# Shaping a nanobody against a bacterial Mut7-C protein

A loop tryptophan is the most distinctive residue of this site, on a bacterial ubiquitin Mut7-C domain-containing protein. Arginine, glutamine and aspartate lie near it in the sequence, and neighbouring strands add methionine, valine and phenylalanine. All structures and binding effects here are computed predictions, not experimental results.

Target sequence, possibly a single domain: MVKVKLHLHLARFGEMGNKEFTINYEENMTLESLLKKLRIPKEEVGMFVVNGRWQDKNYIILDKDSIEIFPVYLGG

Starting nanobody: QVQLQESGGGLVQAGGSLTLSCAVSGLTSSDSLAGWFRQAPGKEREFVAAIGLYSPPLYYTDSVKGRFTISRDNAKNTVFLQMNSLKPEDTAVYYCAARERRPSDKHRGGIIVTYWGQGTQVTVSS

Predicted structure:
């Protein structure tokens, strides 16, 4: 299982509307392919944090990963 | 060579304030971020806040919004985290961190490289 947390307004794309949820592990799934699966527009994403580290869209997700997705900052 | 030096941690009573500083040198990418992660005893390291070094953006984790403010002084190559209204649950080692994208022969568009400071202890007592 992989944990996902969607920050701020990205929470609206969560499973059943939840900002925190789990997904099944899949081989060779990237952070970019996760965005497509969740229907999150890539232009709304500002950064990824995985297991307390910055990662980019090409990161290949591992089983038991903890993923946080932050939106672009709009109130600046 | 990228170097990070944080300072400003310490012991403070709940409701108090501290300012963390991180001197950042050696970053060359215009899309570089710098900021803070923290690790409390027995917990995983978590993201706190980040700022673009040469252009906005600003990022905060939910639990610190309205209480913490990240800023930069580019003349001094320094990033600051102003921590107000501190709570015992803010107790952690705070790590300065920096992220840049570097060119890579293997990956068109480059790779992300992350640099870490040594950590500074923040302890909030009741």
């Amino acid at each position: 299982m992989v944990k996902v947390k969607l920050h701020l307004h990205l929470a609206r794309f969560g499973e059943m509307g939840n900002k925190e949820f789990t997904i099944n592990y899949e081989e060779n799934m990237t952070l970019e392919s996760l965005l497509k699966k969740l229907r999150i527009p890539k232009e709304e994403v500002g950064m990824f944090v995985v297991n307390g580290r910055w990662q980019d869209k090409n990161y290949i997700i591992l089983d038991k990963d903890s993923i946080e997705i932050f939106p672009v900052y709009l109130g600046g | 060579q990228v170097q990070l030096q944080e300072s400003g941690g310490g012991l403070v009573q709940a409701g108090g304030s501290l300012t963390l500083s991180c001197a950042v040198s050696g970053l060359t990418s215009s899309d570089s971020l710098a900021g803070w992660f923290r690790q409390a005893p027995g917990k995983e390291r978590e993201f706190v806040a980040a700022i673009g070094l040469y252009s906005p953006p600003l990022y905060y984790t939910d639990s610190v919004k309205g209480r913490f403010t990240i800023s930069r002084d580019n003349a001094k190559n320094t990033v600051f985290l102003q921590m107000n209204s501190l709570k015992p649950e803010d107790t952690a080692v705070y790590y300065c961190a920096a992220r840049e994208r570097r060119p890579s022969d293997k990956h068109r568009g480059g790779i992300i490289v992350t640099y870490w400071g040594q950590g500074t202890q923040v302890t909030v007592s009741s």

Numbering runs sequentially along each chain, without an antibody scheme. Initially, the binder's L33, F37, A97, R99 and T114 surround target W54, while its F47 and Y59 cover target M47 and F70. Each round makes swaps in the parent, meaning the best binder so far.

## The M47/F70 patch and the W54 loop

Round 1 combines Y59→W in CDR2 with I112→L in CDR3, and predicted binding is stronger. Like the tyrosine, W59 rests on target G46, M47 and F70, but its backbone hydrogen-bond partner is target P71 instead of G46. L112 adds target Q55 to the existing D56 contact, while binder K65 leaves target L8. A broad indole plausibly suits this greasy patch, though either swap could be responsible. Both carry forward.

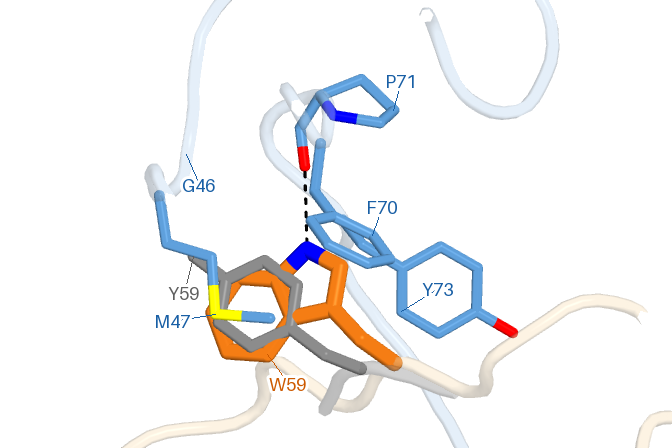
Y59→W beside target G46, M47, F70 and P71, with the old side chain gray, the new one orange and target residues blue. In every panel, a dashed line is a polar contact in that particular model; the text counts only contacts that most of the models share.

Round 2 tries A34→R, G35→L, W59→F and L112→I. The predicted effect is strongly negative, with no reliable docked structure. In the parent, A34 and G35 only graze target W54, so bulky replacements might disturb CDR1. Phenylalanine also lacks W59's hydrogen-bond donor. The parent stays.

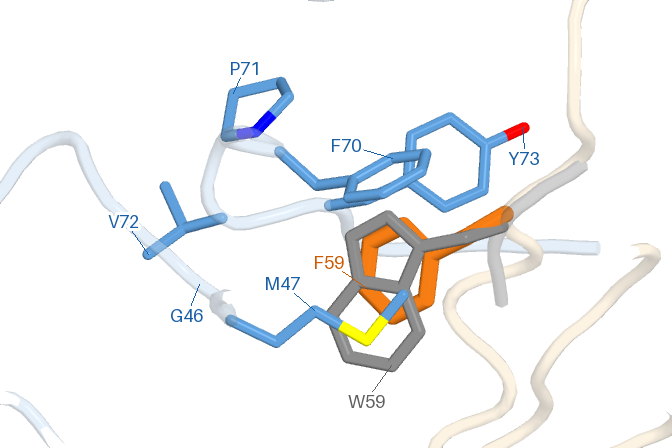
W59→F, overlaid on the parent's pose, near target M47, F70 and P71.

With L33→W and R99→L in round 3, predicted binding is much weaker and the binder cannot be placed confidently. Both original side chains lie against target W54. A second indole could crowd that space, and leucine lacks arginine's reach, but these are guesses. Neither is kept.

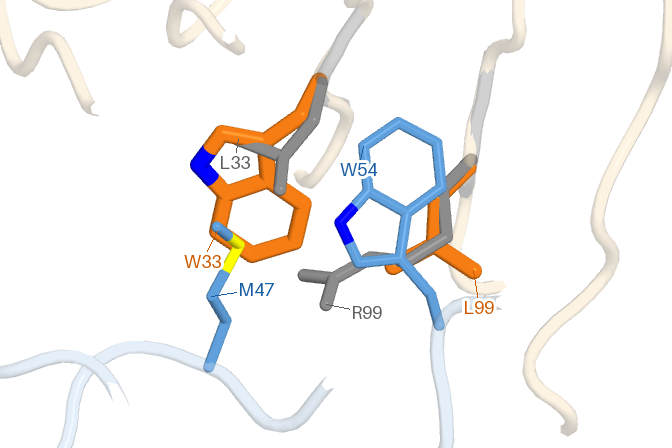
L33→W and R99→L, overlaid on the parent's pose, near target M47 and W54.

Round 4 brings P57→A, L58→I, W59→Y and R99→Y, leaving predicted binding about the same. Y59 covers the same patch without the bond to target P71, and Y99 maintains contact with target W54. Binder A57 and A50 now rest on target Y73 and W54 respectively. Gains may offset losses, and the parent is unchanged.

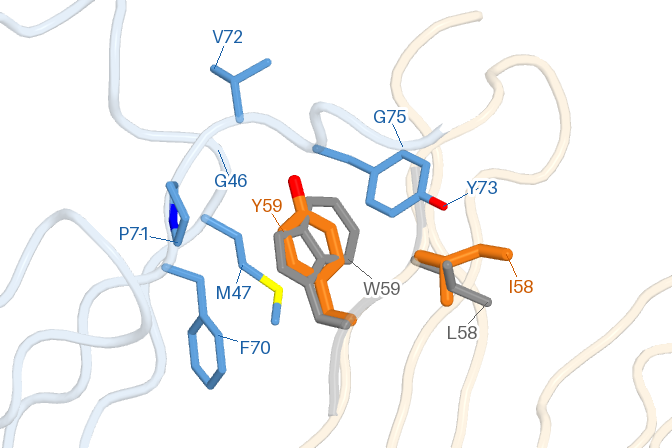
W59→Y and L58→I near target M47, F70, P71 and Y73.

In round 5, L33→Y, L58→I, A97→V and A98→P are predicted to weaken binding sharply. Y33 still meets target W54, but V97 only brushes it and P98 loses alanine's faint contact. I58 remains peripheral. A branched side chain followed by proline may distort the base of CDR3. The set is dropped.

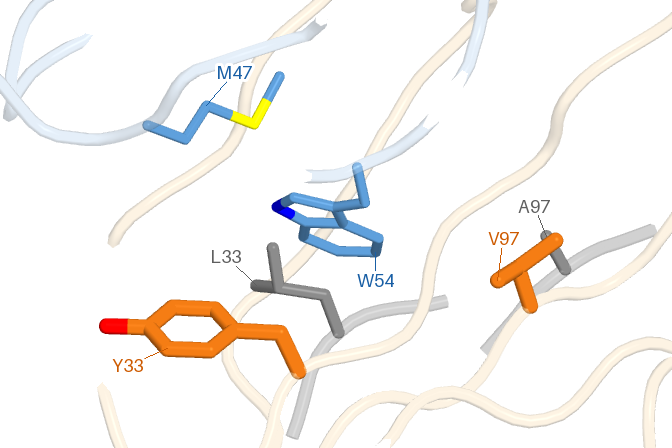
L33→Y and A97→V near target M47 and W54.

Round 6 makes A50→I, W59→Q, R99→S and R101→G. Predicted binding is far weaker, and no trustworthy pose emerges. The swaps remove the ring over target M47 and F70, shorten a neighbour of target W54, enlarge another, and rule out the parent's salt bridge from R101 to target D56. The causes cannot be separated, and none is retained.

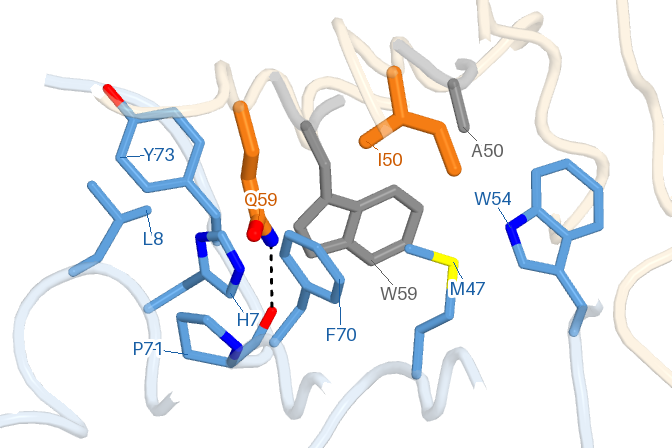
W59→Q and A50→I near target M47, W54, F70 and P71.

Round 7 pairs R99→G with L112→I, for a large negative predicted effect. I112 keeps leucine's contacts with target Q55 and D56, whereas G99 hardly reaches target W54. Losing arginine's long side chain therefore seems the likelier cause, perhaps helped by glycine loosening the loop. The parent stands.

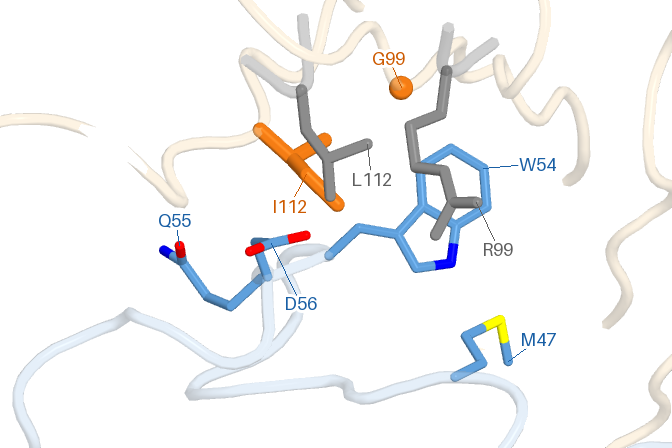
L112→I and R99→G near target W54, Q55 and D56.

For round 8, the swaps are A34→S, W59→Y, R99→E and L112→T, and predicted binding is much weaker. T112 gains hydrogen bonds to target D56 and touches W54, which E99 also contacts. However, Y59 loses target G46 and P71, and binder T114 leaves target W54. The new polar bonds apparently cannot compensate, so the variant is discarded.

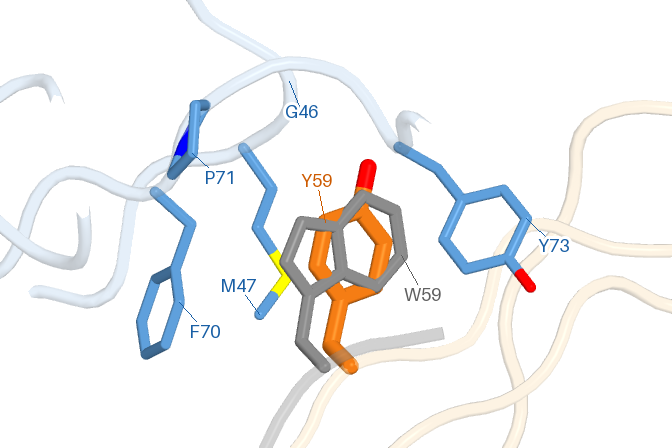
W59→Y near target G46, M47, F70 and P71.

## Target R53 and D56, and the Y73 edge

Round 9 introduces R102→V and T114→N, which are predicted to strengthen binding. Position 102 has no lasting target contact either way. Where threonine simply rested on target W54, N114 touches both R53 and W54 and hydrogen-bonds to the W54 backbone. Its amide offers the more visible explanation, although it is not tested alone. Both swaps enter the parent.

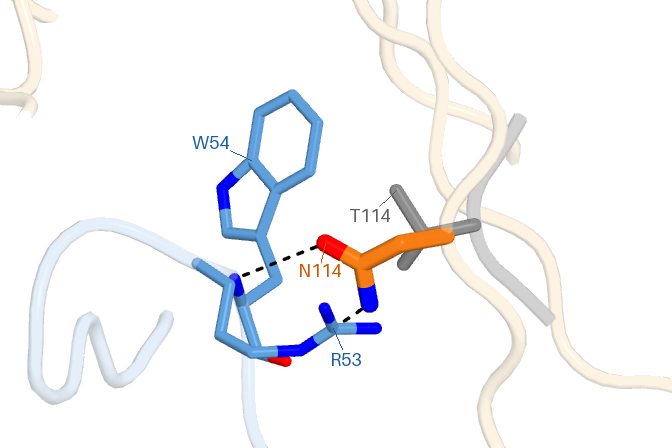
T114→N beside target R53 and W54.

Round 10 applies W59→Y, K106→R, L112→I and N114→E; the predicted effect is heavily negative. E114 forms a salt bridge with target R53 but gives up the contact and backbone bond with W54. I112 also loses W54, Y59 bonds to target G46 instead of P71, and binder F37 and W116 leave target R53. One charge pair seems a poor trade for all this, and the parent remains.

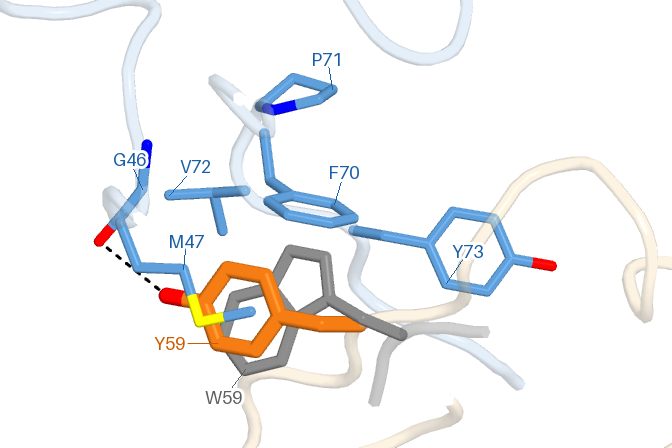
W59→Y beside target G46, M47, F70 and P71.

Round 11 consists of G35→L, L58→V, A98→T and R101→Q. Predicted binding is far weaker, without a dependable pose. Glutamine cannot reproduce R101's salt bridge to target D56, and the other three positions had only glancing contacts. G35→L also appeared in round 2, hinting that this spot lacks room. Nothing carries over.

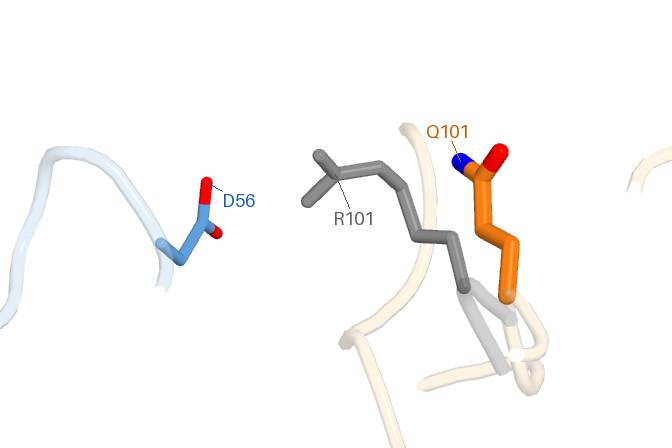
R101→Q, overlaid on the parent's pose, near target D56.

After P57→L and L112→I in round 12, predicted binding is essentially unchanged. Position 57 shifts from target Y73 to L74, and binder P56 and L58 gain backbone hydrogen bonds to target G75 and Y73. I112 keeps target W54 and D56 but loses Q55. This edge seems to accept several arrangements. The parent is retained.

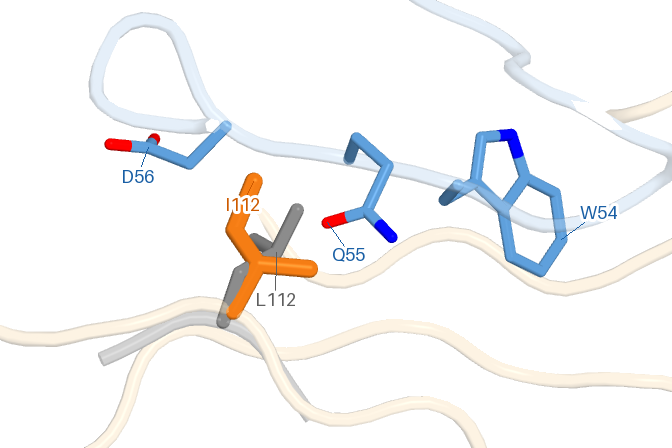
L112→I beside target W54, Q55 and D56.

Round 13 swaps L33→W, W59→R, A97→S and R101→G, and is predicted to weaken binding greatly. R59 abandons the hydrophobic patch and only skims target G76, while W33 scarcely meets target W54. The salt bridges from binder R101 and D62 to target D56 and K19 disappear. S97 gains a hydrogen bond to W54, but the binder appears to have shifted unfavourably. These swaps are dropped.

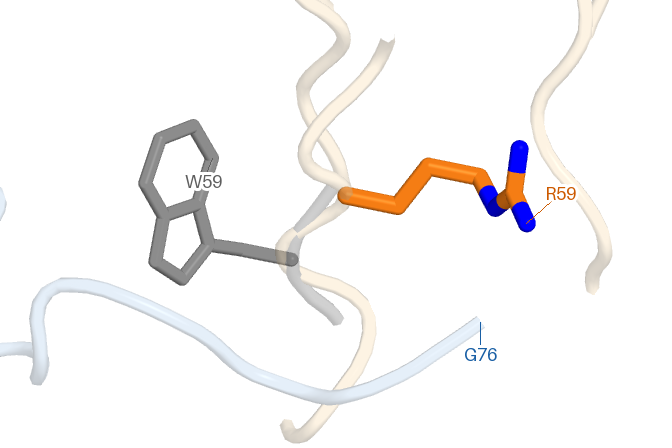
W59→R near target G76, with the parent overlaid on the variant's pose.

Round 14 combines L53→V, P57→A, L58→I and G110→R, and the predicted effect is positive. A57 rests on target Y73 as proline did, I58 still grazes it, and binder positions 53 and 110 make no steady contact. The contacts do not explain the gain; loop shape or charge might. All four join the parent.

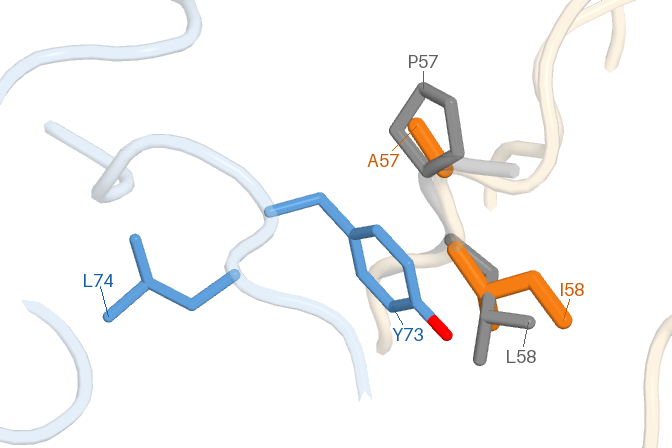
P57→A and L58→I near target Y73 and L74.

## The side chains around target W54

With L33→T and L112→I in round 15, predicted binding is weaker. T33 still touches target W54, but I112 retains only D56, losing W54 and Q55. Branching close to the backbone may reduce coverage here. Since L112→I was tolerated in round 12, the smaller, more polar T33 may share the cost. Both leucines stay.

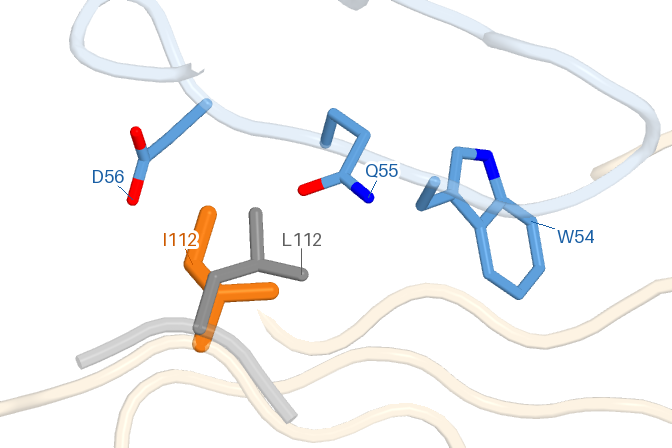
L112→I near target W54, Q55 and D56.

Round 16 tests P56→L and N114→E, which are predicted to weaken binding. Binder L56 preserves proline's contact with target Y73. As in round 10, E114 pairs with target R53 and loses W54. Asparagine can donate a hydrogen bond to a backbone carbonyl and charged glutamate cannot, which may explain both results. The parent holds.

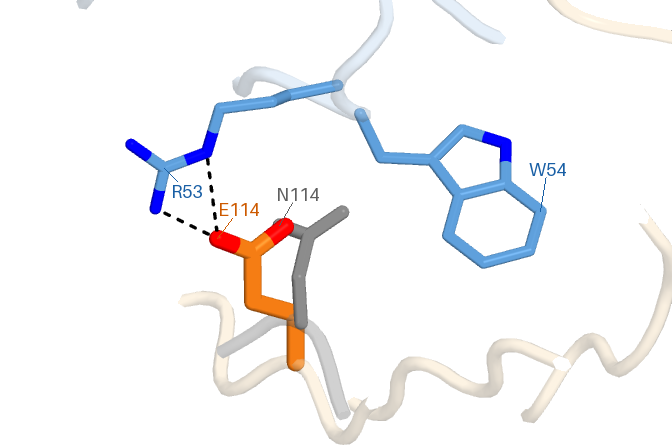
N114→E near target R53 and W54.

Round 17 makes R99→K and R101→S, with little change in predicted binding. Lysine lies against target W54 much as arginine does, while S101 loses the salt bridge to target D56. That bridge thus looks dispensable here, and is unlikely by itself to explain the losses in rounds 6, 11 and 13. Neither swap is adopted.

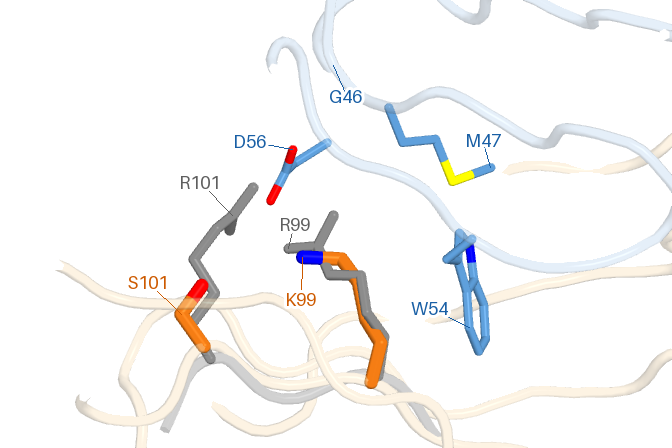
R99→K and R101→S near target M47, W54 and D56.

## The whole interface

The best design is the round 14 parent, carrying L53→V, P57→A, L58→I, Y59→W, R102→V, G110→R, I112→L and T114→N. Its modelled interface is confident, and its predicted binding is much stronger than that of the start.

Final nanobody: QVQLQESGGGLVQAGGSLTLSCAVSGLTSSDSLAGWFRQAPGKEREFVAAIGVYSPAIWYTDSVKGRFTISRDNAKNTVFLQMNSLKPEDTAVYYCAARERVPSDKHRGRILVNYWGQGTQVTVSS

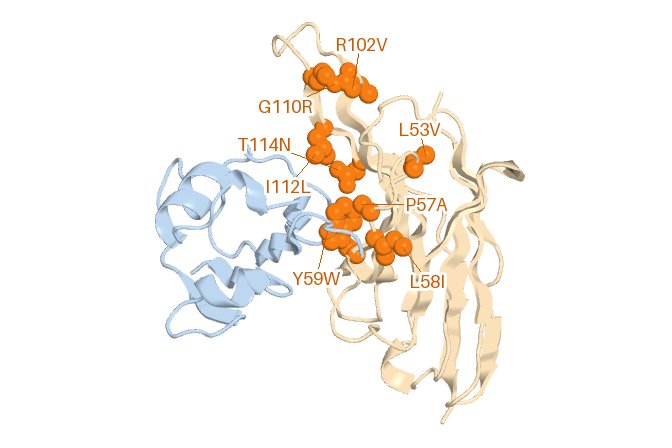
The final complex, with the target pale blue, the binder pale orange and side chains that differ from the start as orange spheres.

The predictions favor enclosing target W54 with binder L33, F37, a small A97, L112 and a long or aromatic side chain at 99. Arginine, lysine and tyrosine all appear tolerable there. At 114 they favor asparagine, which reaches the W54 backbone, over glutamate paired with target R53.

On the target's M47/V49/F70 patch, they favor aromatic cover from binder F47 and position 59, where tryptophan adds a bond to target P71 and tyrosine is sometimes tolerated. Binder R45 bonds to the target G52 backbone and D62 pairs with target K5 and K19, though neither is varied. The Y73 edge and the R101 salt bridge look more forgiving.

Because swaps always come in groups, the cautions are inferences. The predictions argue against bulk at binder positions 33 to 35, very short side chains at 99, glutamine or arginine at 59, and new polar bonds that come at the expense of close contact with target W54.